User: How does this antibody Fv sit on its target, a peptidase S1 domain-containing protein from Thermococcus chitonophagus?

Target: MIGKRYSAEQPIGGRVYKVGRTTGETYGSIINKCVTLVVEYRKEEQLKYGYPPVAYFYCQMEANYYAADGDSGAPVFYSYRNVAAELYGIHVGVTKTGSSIYSPIDGIEKDLRITLDITGG

Starting design: VH: EVQLVQSGPEVKKPGASIKVSCRASGYTSDVYNITWVRQAPGQGLEWMGWISFYSGATNSAQKFQGRVTMTTDTSTSTAYMEVRSLRSDDTAVYYCARQDSGPLPEGLKEYWGQGTLVTVSS VL: DIVMTQSPLSLPVTLGQPASISCRSSRGSLYINSPVGYNWFQQRPGQSPRRLIHNASNRDSGVPDRFSGSGSRTDFTLKISRVEAEDVGVYYCMQSQDVPYTFGQGTKVEIK

Predicted starting complex, target first:
């Protein structure tokens, strides 16, 4: 990882990669920007963890790379193959239709009130 | 078309190591994972782990951690899986499977090797 | 670990008739009705496994349309609309929603 790119420099149609603990390395293309992910929790999870019936995740990126539930938190990036990689964001989850949602770096930095320091190798 | 050819059957004694190879031909993707699955005689399928072919990232079932090593050689399009400290209950057919994971919906492709019988007996 | 439980374990079938195999996962997805990571495999006698269905209902390339998958949360079904002689073998459900990946026990399909 040699840097980061904010969502303005993550174009629709651009290739993205994800390396997750469950599905390994996968790739796809960005298909939508700044979308709302709506999560409907099961009643057991609402009762067990105190989750609301529905949660909203705003201004996320949508891509068609393959991912599974266990991949949440995986880095989403662009790879210059054998040269460098730039962090785009963090994988959040998948939609009911199977597309993937990631939080772009600018959303993460805004939510955490930080600026991520990404140092290239 | 992608084909996976595995190394031939082997007989080993308890305590030995085995390294199974899995060579791909008919390359079509630059992003894929190699999954290793074994099947003891008369038994079902057991996942061992995966390796992301080019990045080298791995994950494996806890029961194999410490004695299984997965590697790749990108110059020959070959993946390797080594099991150390073999026991008789490691007798199984060992399969490699290649998982191409590109853009959905049509990017999910899976290819299987022919299997490698490893017999562990004294 | 997620346990995948198949039913039945043995399924004698008549040629040309439908067949159905059920699979239950010990844990569902975080999201209601997510199909991701639920798969069906066929292993013909003496052959390597072959994936038939990925993500609960998506047929793999080259898989005949007589095979279909359905289900959600923890309950999944593989159906063969009209069984052919080449469908003899063992069928496994598998989850790849979390590591370790786990297979069901297998369902042996044979012509009676």
């Amino acid at each position: 990882m040699i840097g980061k790119r904010y969502s303005a420099e993550q174009p629709i149609g651009g290739r993205v990669y994800k390396v997750g603990r469950t599905t390994g390395e996968t790739y796809g293309s960005i298909i939508n920007k700044c979308v709302t992910l709506v999560v409907e929790y099961r009643k057991e999870e609402q009762l067990k963890y105190g989750y609301p019936p529905v949660a909203y995740f705003y201004c996320q990126m949508e891509a068609n790379y393959y991912a599974a539930d266990g991949d949440s938190g995986a880095p989403v990036f662009y790879s210059y193959r054998n040269v460098a990689a730039e962090l785009y964001g963090i994988h959040v989850g998948v939609t009911k239709t199977g597309s993937s949602i990631y939080s772009p770096i600018d959303g993460i930095e805004k939510d955490l009130r930080i600026t991520l320091d990404i140092t290239g190798g | 078309e992608v084909q996976l050819v595995q190394s031939g059957p082997e007989v080993k004694k308890p305590g030995a190591s085995i390294k199974v190879s899995c060579r791909a031909s008919g390359y079509t993707s630059d992003v894929y994972n190699i999954t290793w699955v074994r099947q003891a005689p008369g038994q079902g399928l057991e996942w061992m782990g995966w390796i992301s072919f080019y990045s080298g990232a791995t994950n494996s079932a806890q029961k194999f951690q410490g004695r299984v090593t997965m590697t790749t050689d990108t110059s020959t399009s070959t993946a390797y899986m080594e099991v150390r400290s073999l026991r008789s209950d490691d007798t199984a057919v060992y399969y490699c499977a290649r998982q191409d994971s590109g853009p959905l919906p049509e990017g999910l492709k899976e290819y299987w090797g022919q299997g490698t019988l490893v017999t562990v007996s004294s | 670990d997620i346990v995948m439980t198949q039913s039945p374990l043995s399924l004698p079938v008549t040629l040309g008739q439908p067949a159905s195999i059920s699979c239950r996962s010990s844990r569902g997805s975080l999201y209601i009705n997510s199909p991701v990571g639920y798969n069906w495999f066929q292993q013909r006698p003496g052959q390597s496994p072959r994936r038939l269905i990925h993500n609960a209902s998506n047929r793999d390339s080259g898989v005949p349309d007589r095979f279909s998958g359905s289900g959600s949360r923890t309950d999944f079904t593989l159906k063969i609309s009209r069984v052919e002689a080449e469908d003899v073998g063992v069928y496994y459900c598998m989850q790849s929603q979390d590591v370790p990946y786990t297979f069901g026990q297998g369902t042996k399909v044979e012509i009676k």

Advisor: All structures and binding effects here are computed predictions, not measurements. H: and L: mark the binder's heavy and light chains, each numbered sequentially; target residues have no prefix.

The heavy loops follow Arg21 through Gly28, often hydrogen-bonding to backbone, and also reach Tyr66. The light loops meet Arg21, Thr22, Arg42, Tyr66 and Asp69.

User: The first round combines H:Val31Arg, H:Phe53Ile, H:Leu104Phe and L:Leu30Arg. H:Val31 touches Tyr17 and Glu25, H:Phe53 nothing consistently, H:Leu104 Asn64 through Tyr66, and L:Leu30 Asp69. Do they hurt binding?

Advisor: No, they help predicted binding, and this becomes the running best. H:Arg31 forms a salt bridge with Glu25 and hydrogen-bonds to Ser79, L:Arg30 pairs with Glu45, and H:Phe104 lies against Tyr66. Charge pairing plausibly contributes.

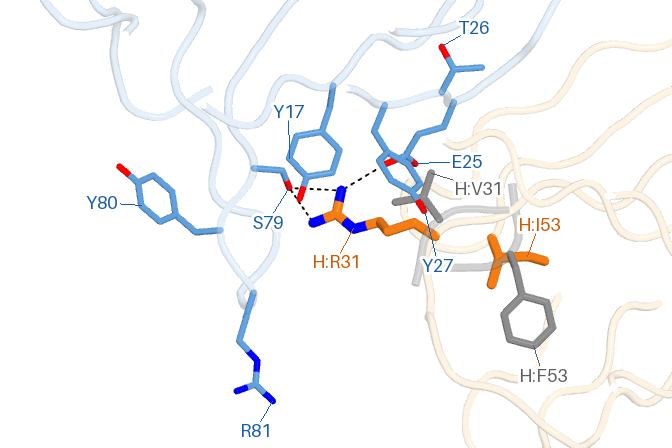
H:Val31Arg and H:Phe53Ile (old side chains gray, new orange), with target residues including Tyr17, Glu25 and Ser79 in blue. Throughout, dashed lines are the polar contacts of just the one model drawn; the text counts only contacts that most of the models share.

User: H:Ser55 grazes Val19 and Glu25. How does H:Ser55Gly affect recognition?

Advisor: Predicted recognition suffers. Neighbouring H:Tyr54 loses its hydrogen bonds to the Tyr80 and Val83 backbone, perhaps because glycine loosens the loop.

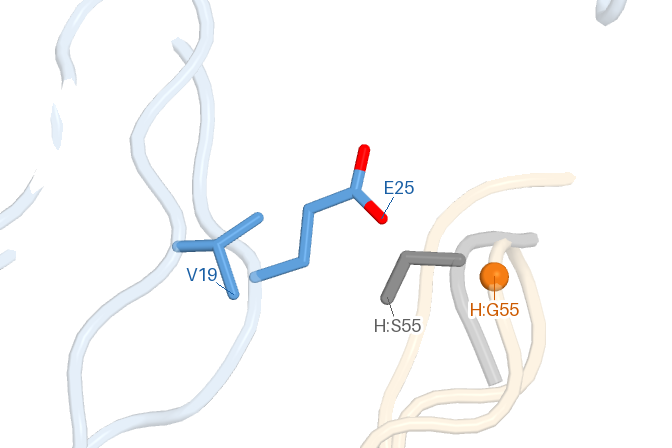
H:Ser55Gly with Val19 and Glu25.

User: H:Arg31 pairs with Glu25, H:Ser101 bonds to Tyr27, L:Ser96 brushes Tyr66, and L:Tyr101 holds Thr22. Do H:Arg31Trp, H:Ser101Arg, L:Ser96Lys and L:Tyr101Asn disrupt association?

Advisor: Yes, modelled association is severely disrupted. No reliable binding arrangement emerges, so contacts cannot explain the loss.

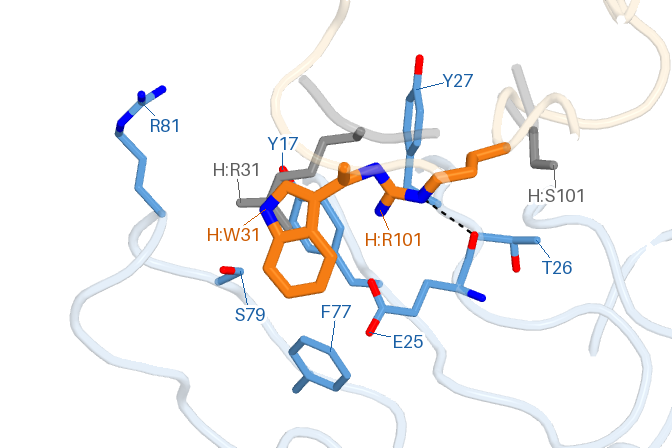
H:Arg31Trp and H:Ser101Arg with Glu25 and Tyr27.

User: Good or bad for binding: H:Arg31Val alone, reverting the partner of Glu25 and Ser79?

Advisor: Bad, as predicted here. Valine still touches Tyr17 and Tyr27, so arginine's advantage probably comes from its salt bridge and hydrogen bond.

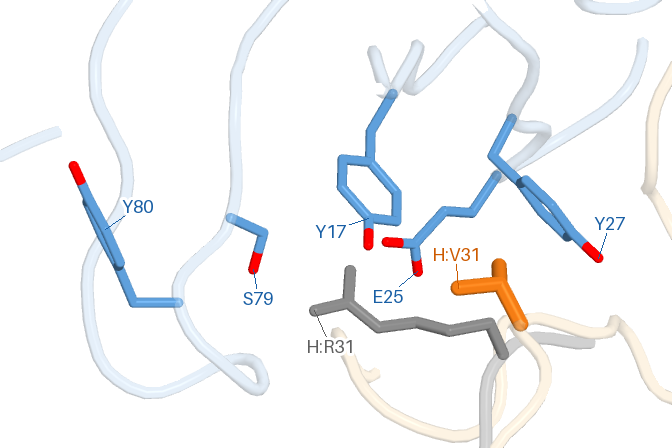
H:Arg31Val with Tyr17, Glu25 and Ser79.

User: H:Tyr54 bonds to backbone around Tyr80, and L:Arg30 pairs with Glu45. Do H:Tyr54Leu and L:Arg30Gln enhance binding?

Advisor: No, they reduce predicted binding. Leucine rests against Arg81 and Asn82, and glutamine against Glu45. The missing hydrogen bonds, salt bridge or both may be responsible.

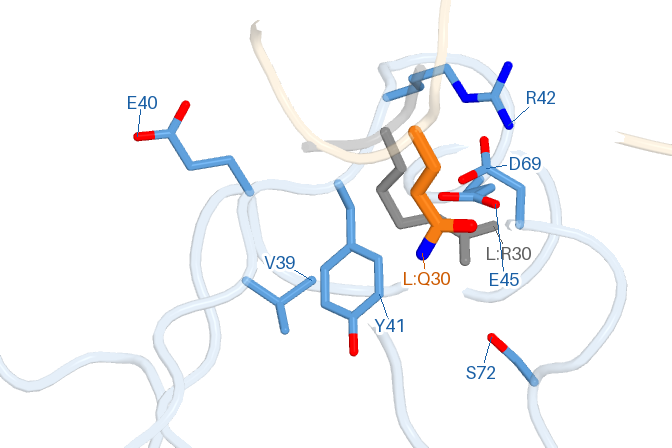
L:Arg30Gln with Glu45 and Asp69.

User: L:Ser34 skims Lys96, while L:Val36 contacts Tyr66 and Ala68. Do L:Ser34Gly and L:Val36Ala hurt binding?

Advisor: No, computed binding is essentially unchanged, and the running best stays. The smaller residues only graze Thr95 and Ala67, suggesting valine's packing is dispensable.

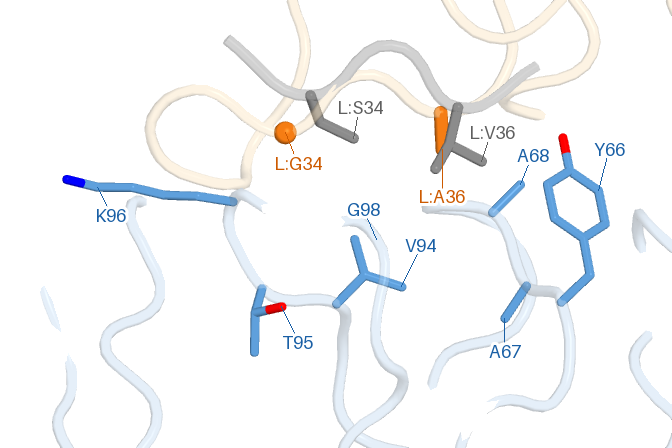
L:Val36Ala and L:Ser34Gly with Tyr66, Ala67 and Lys96.

User: H:Pro103 touches Tyr27, H:Lys109 has no regular partner, L:Arg30 pairs with Glu45, and L:Tyr31 covers Val39, Gly93 and Val94. What do H:Pro103Gly, H:Lys109Ser, L:Arg30Ile and L:Tyr31Leu do to recognition?

Advisor: Predicted recognition suffers greatly. The salt bridge disappears and L:Leu31 keeps only Val94. Glycine bonds to Tyr27's backbone but may leave its loop too flexible.

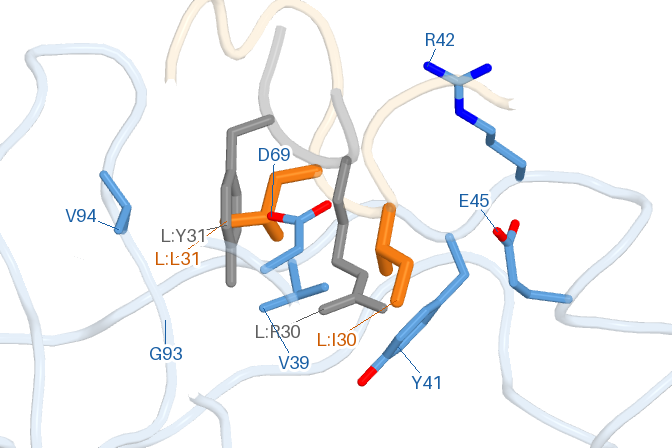
L:Arg30Ile and L:Tyr31Leu with Val39, Glu45 and Val94.

User: H:Gln99 makes no lasting target contact. Does H:Gln99Arg disrupt association?

Advisor: No, modelled association is promoted, and the substitution joins the running best. Arginine hydrogen-bonds to Thr23's backbone, taking over from H:Asn33. Its length probably brings a donor within reach.

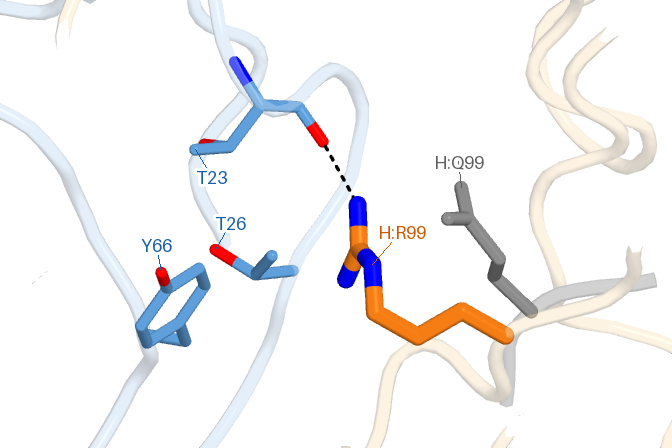
H:Gln99Arg with Thr23 and Tyr66.

User: L:Arg30 engages Glu45, Asp69 and Ser72, and L:Tyr101 sits against Thr22. Good or bad: L:Arg30Pro with L:Tyr101Arg?

Advisor: Very bad for expected binding. Proline, lacking both charge and a backbone NH, loses those polar bonds. L:Arg101 bonds to Thr22 without tyrosine's packing. Either could matter.

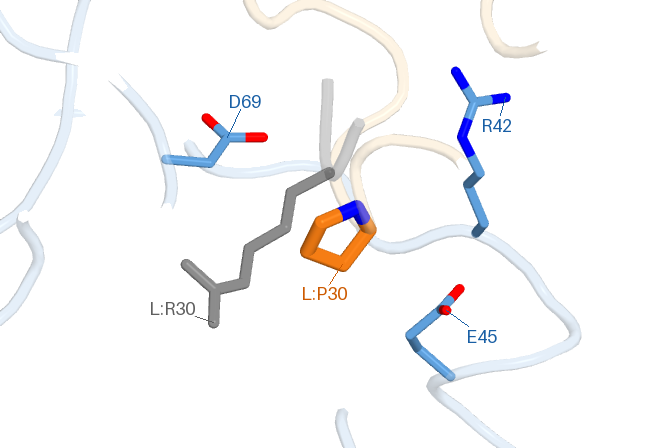
L:Arg30Pro with Glu45 and Asp69, the old binder overlaid on the new pose.

User: H:Asn33 bonds to Glu25's backbone, H:Leu108 touches Tyr66, L:Arg30 pairs with Glu45, and L:Asn33 lacks a stable partner. Do H:Asn33Ser, H:Leu108Phe, L:Arg30Asp and L:Asn33Gly enhance binding?

Advisor: No, they reduce computed binding. H:Phe108 retains Tyr66, but H:Ser33 loses the hydrogen bond, and L:Asp30 probably repels nearby Glu45.

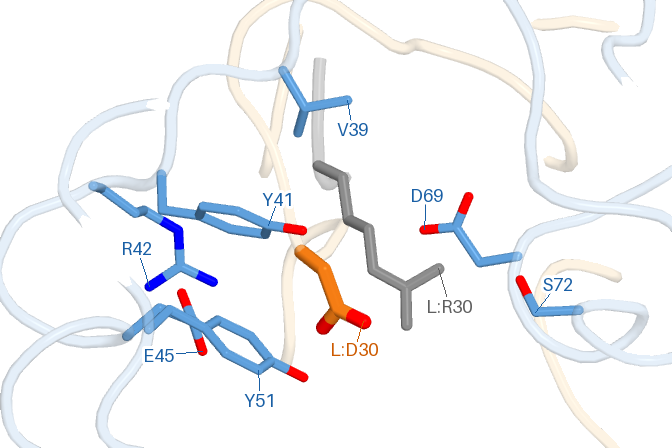
L:Arg30Asp with Arg42 and Glu45.

User: H:Ser55 now has no consistent contact. Does H:Ser55Lys hurt binding?

Advisor: Yes, it hurts predicted binding. Lysine finds no partner either, and the contacts leave the loss unexplained.

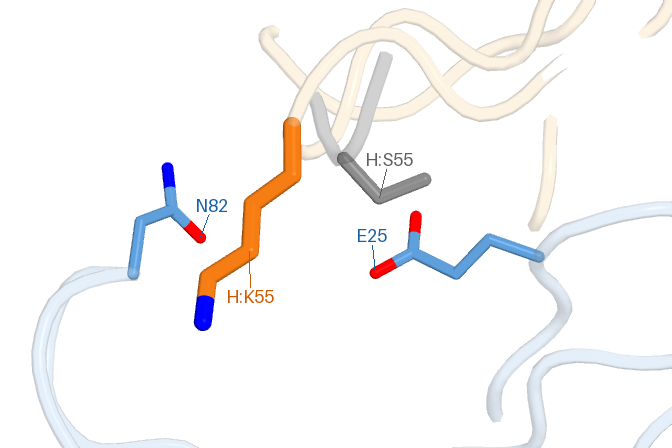
H:Ser55Lys with Glu25 and Asn82.

User: H:Ser101 and H:Pro103 meet Tyr27, H:Leu108 meets Tyr66, and L:Tyr101 meets Thr22. How do H:Ser101Ile, H:Pro103Leu, H:Leu108Phe and L:Tyr101Ala affect recognition?

Advisor: Modelled recognition suffers badly, and the binder cannot be placed reliably. Crowding near Tyr27 or lost Thr22 packing are only guesses.

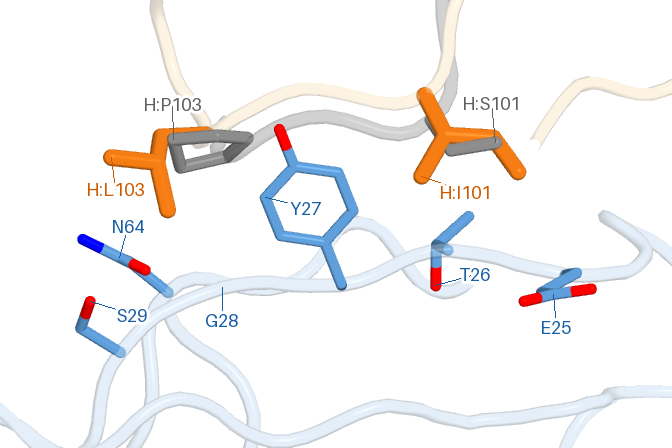
H:Ser101Ile and H:Pro103Leu with Glu25 and Tyr27.

User: L:Ala56 has no persistent contact, and L:Ser96 brushes Thr22, Tyr66 and Ala68. Do L:Ala56Val and L:Ser96Asn disrupt association?

Advisor: No, predicted association is promoted, and both enter the running best. L:Asn96 hydrogen-bonds to Tyr66, which H:Arg99 now also touches. The longer amide may explain this, though L:Val56 could act indirectly.

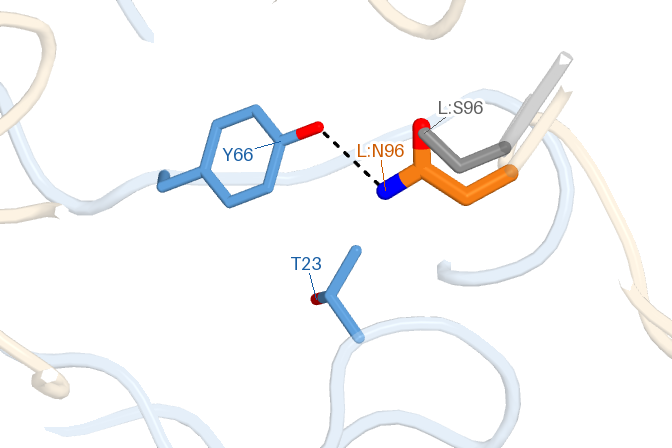
L:Ser96Asn with Thr23 and Tyr66.

User: H:Gly102 grazes Tyr27 and Tyr66, and L:Asp98 forms a salt bridge with Arg21. Good or bad: H:Gly102Val with L:Asp98Ser?

Advisor: Very bad for computed binding. Serine merely skims Thr22, and Arg21 loses both the bridge and contact with L:Val99. Valine might also strain the heavy loop.

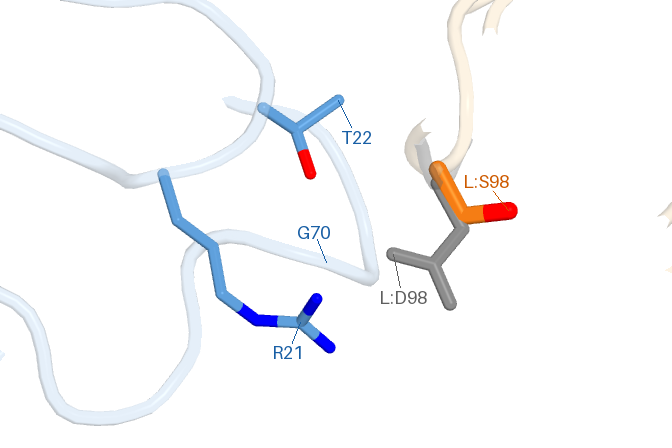
L:Asp98Ser with Arg21 and Thr22.

User: H:Asn59 bonds to Arg21's backbone, while L:Asp98 pairs with its charge. Do H:Asn59Phe and L:Asp98Pro enhance binding?

Advisor: No, they sharply reduce predicted binding. Phenylalanine leans on Arg21, apparently a poor replacement for the lost polar bonds.

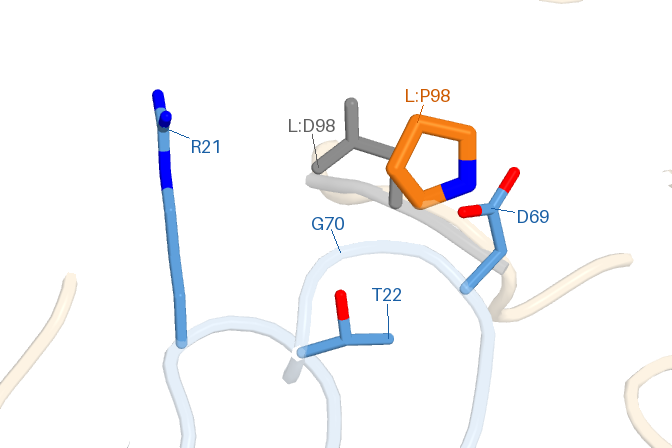
L:Asp98Pro with Arg21, Thr22 and Asp69.

User: Which design comes out best overall?

Advisor: The one carrying H:Val31Arg, H:Phe53Ile, H:Gln99Arg, H:Leu104Phe, L:Leu30Arg, L:Ala56Val and L:Ser96Asn. Its predicted binding is far better than the start's, with a confidently modelled interface.

Final design: VH: EVQLVQSGPEVKKPGASIKVSCRASGYTSDRYNITWVRQAPGQGLEWMGWISIYSGATNSAQKFQGRVTMTTDTSTSTAYMEVRSLRSDDTAVYYCARRDSGPFPEGLKEYWGQGTLVTVSS VL: DIVMTQSPLSLPVTLGQPASISCRSSRGSRYINSPVGYNWFQQRPGQSPRRLIHNVSNRDSGVPDRFSGSGSRTDFTLKISRVEAEDVGVYYCMQNQDVPYTFGQGTKVEIK

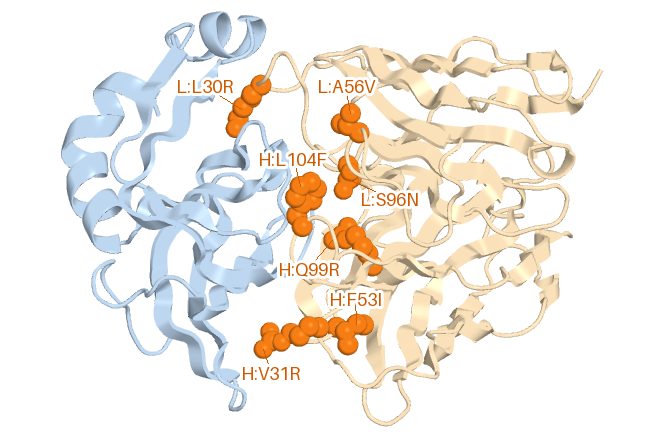
The final complex, with the target pale blue, the binder pale orange and changed side chains as orange spheres.

User: What does this target want from a binder?

Advisor: The predictions favor complementary charges: H:Arg31 for Glu25, L:Arg30 for Glu45 and L:Asp98 for Arg21. They also favor hydrogen bonds to the backbone from Arg21 to Tyr27, supplied by long H:Arg99 and compact H:Asn33, H:Asn59 and H:Ser101. Aromatic H:Trp50 and L:Tyr101 cover Thr22, H:Tyr54 bonds to Tyr80's backbone, and Tyr66 takes packing from H:Phe104 and a hydrogen bond from L:Asn96. Among these, only H:Arg31 and H:Arg99 have support from single substitutions.

The predictions disfavor glycine or lysine replacing H:Ser55, despite its sparse contacts. Every combination replacing L:Arg30, L:Asp98 or L:Tyr101 also fares worse, although the accompanying substitutions may share the blame.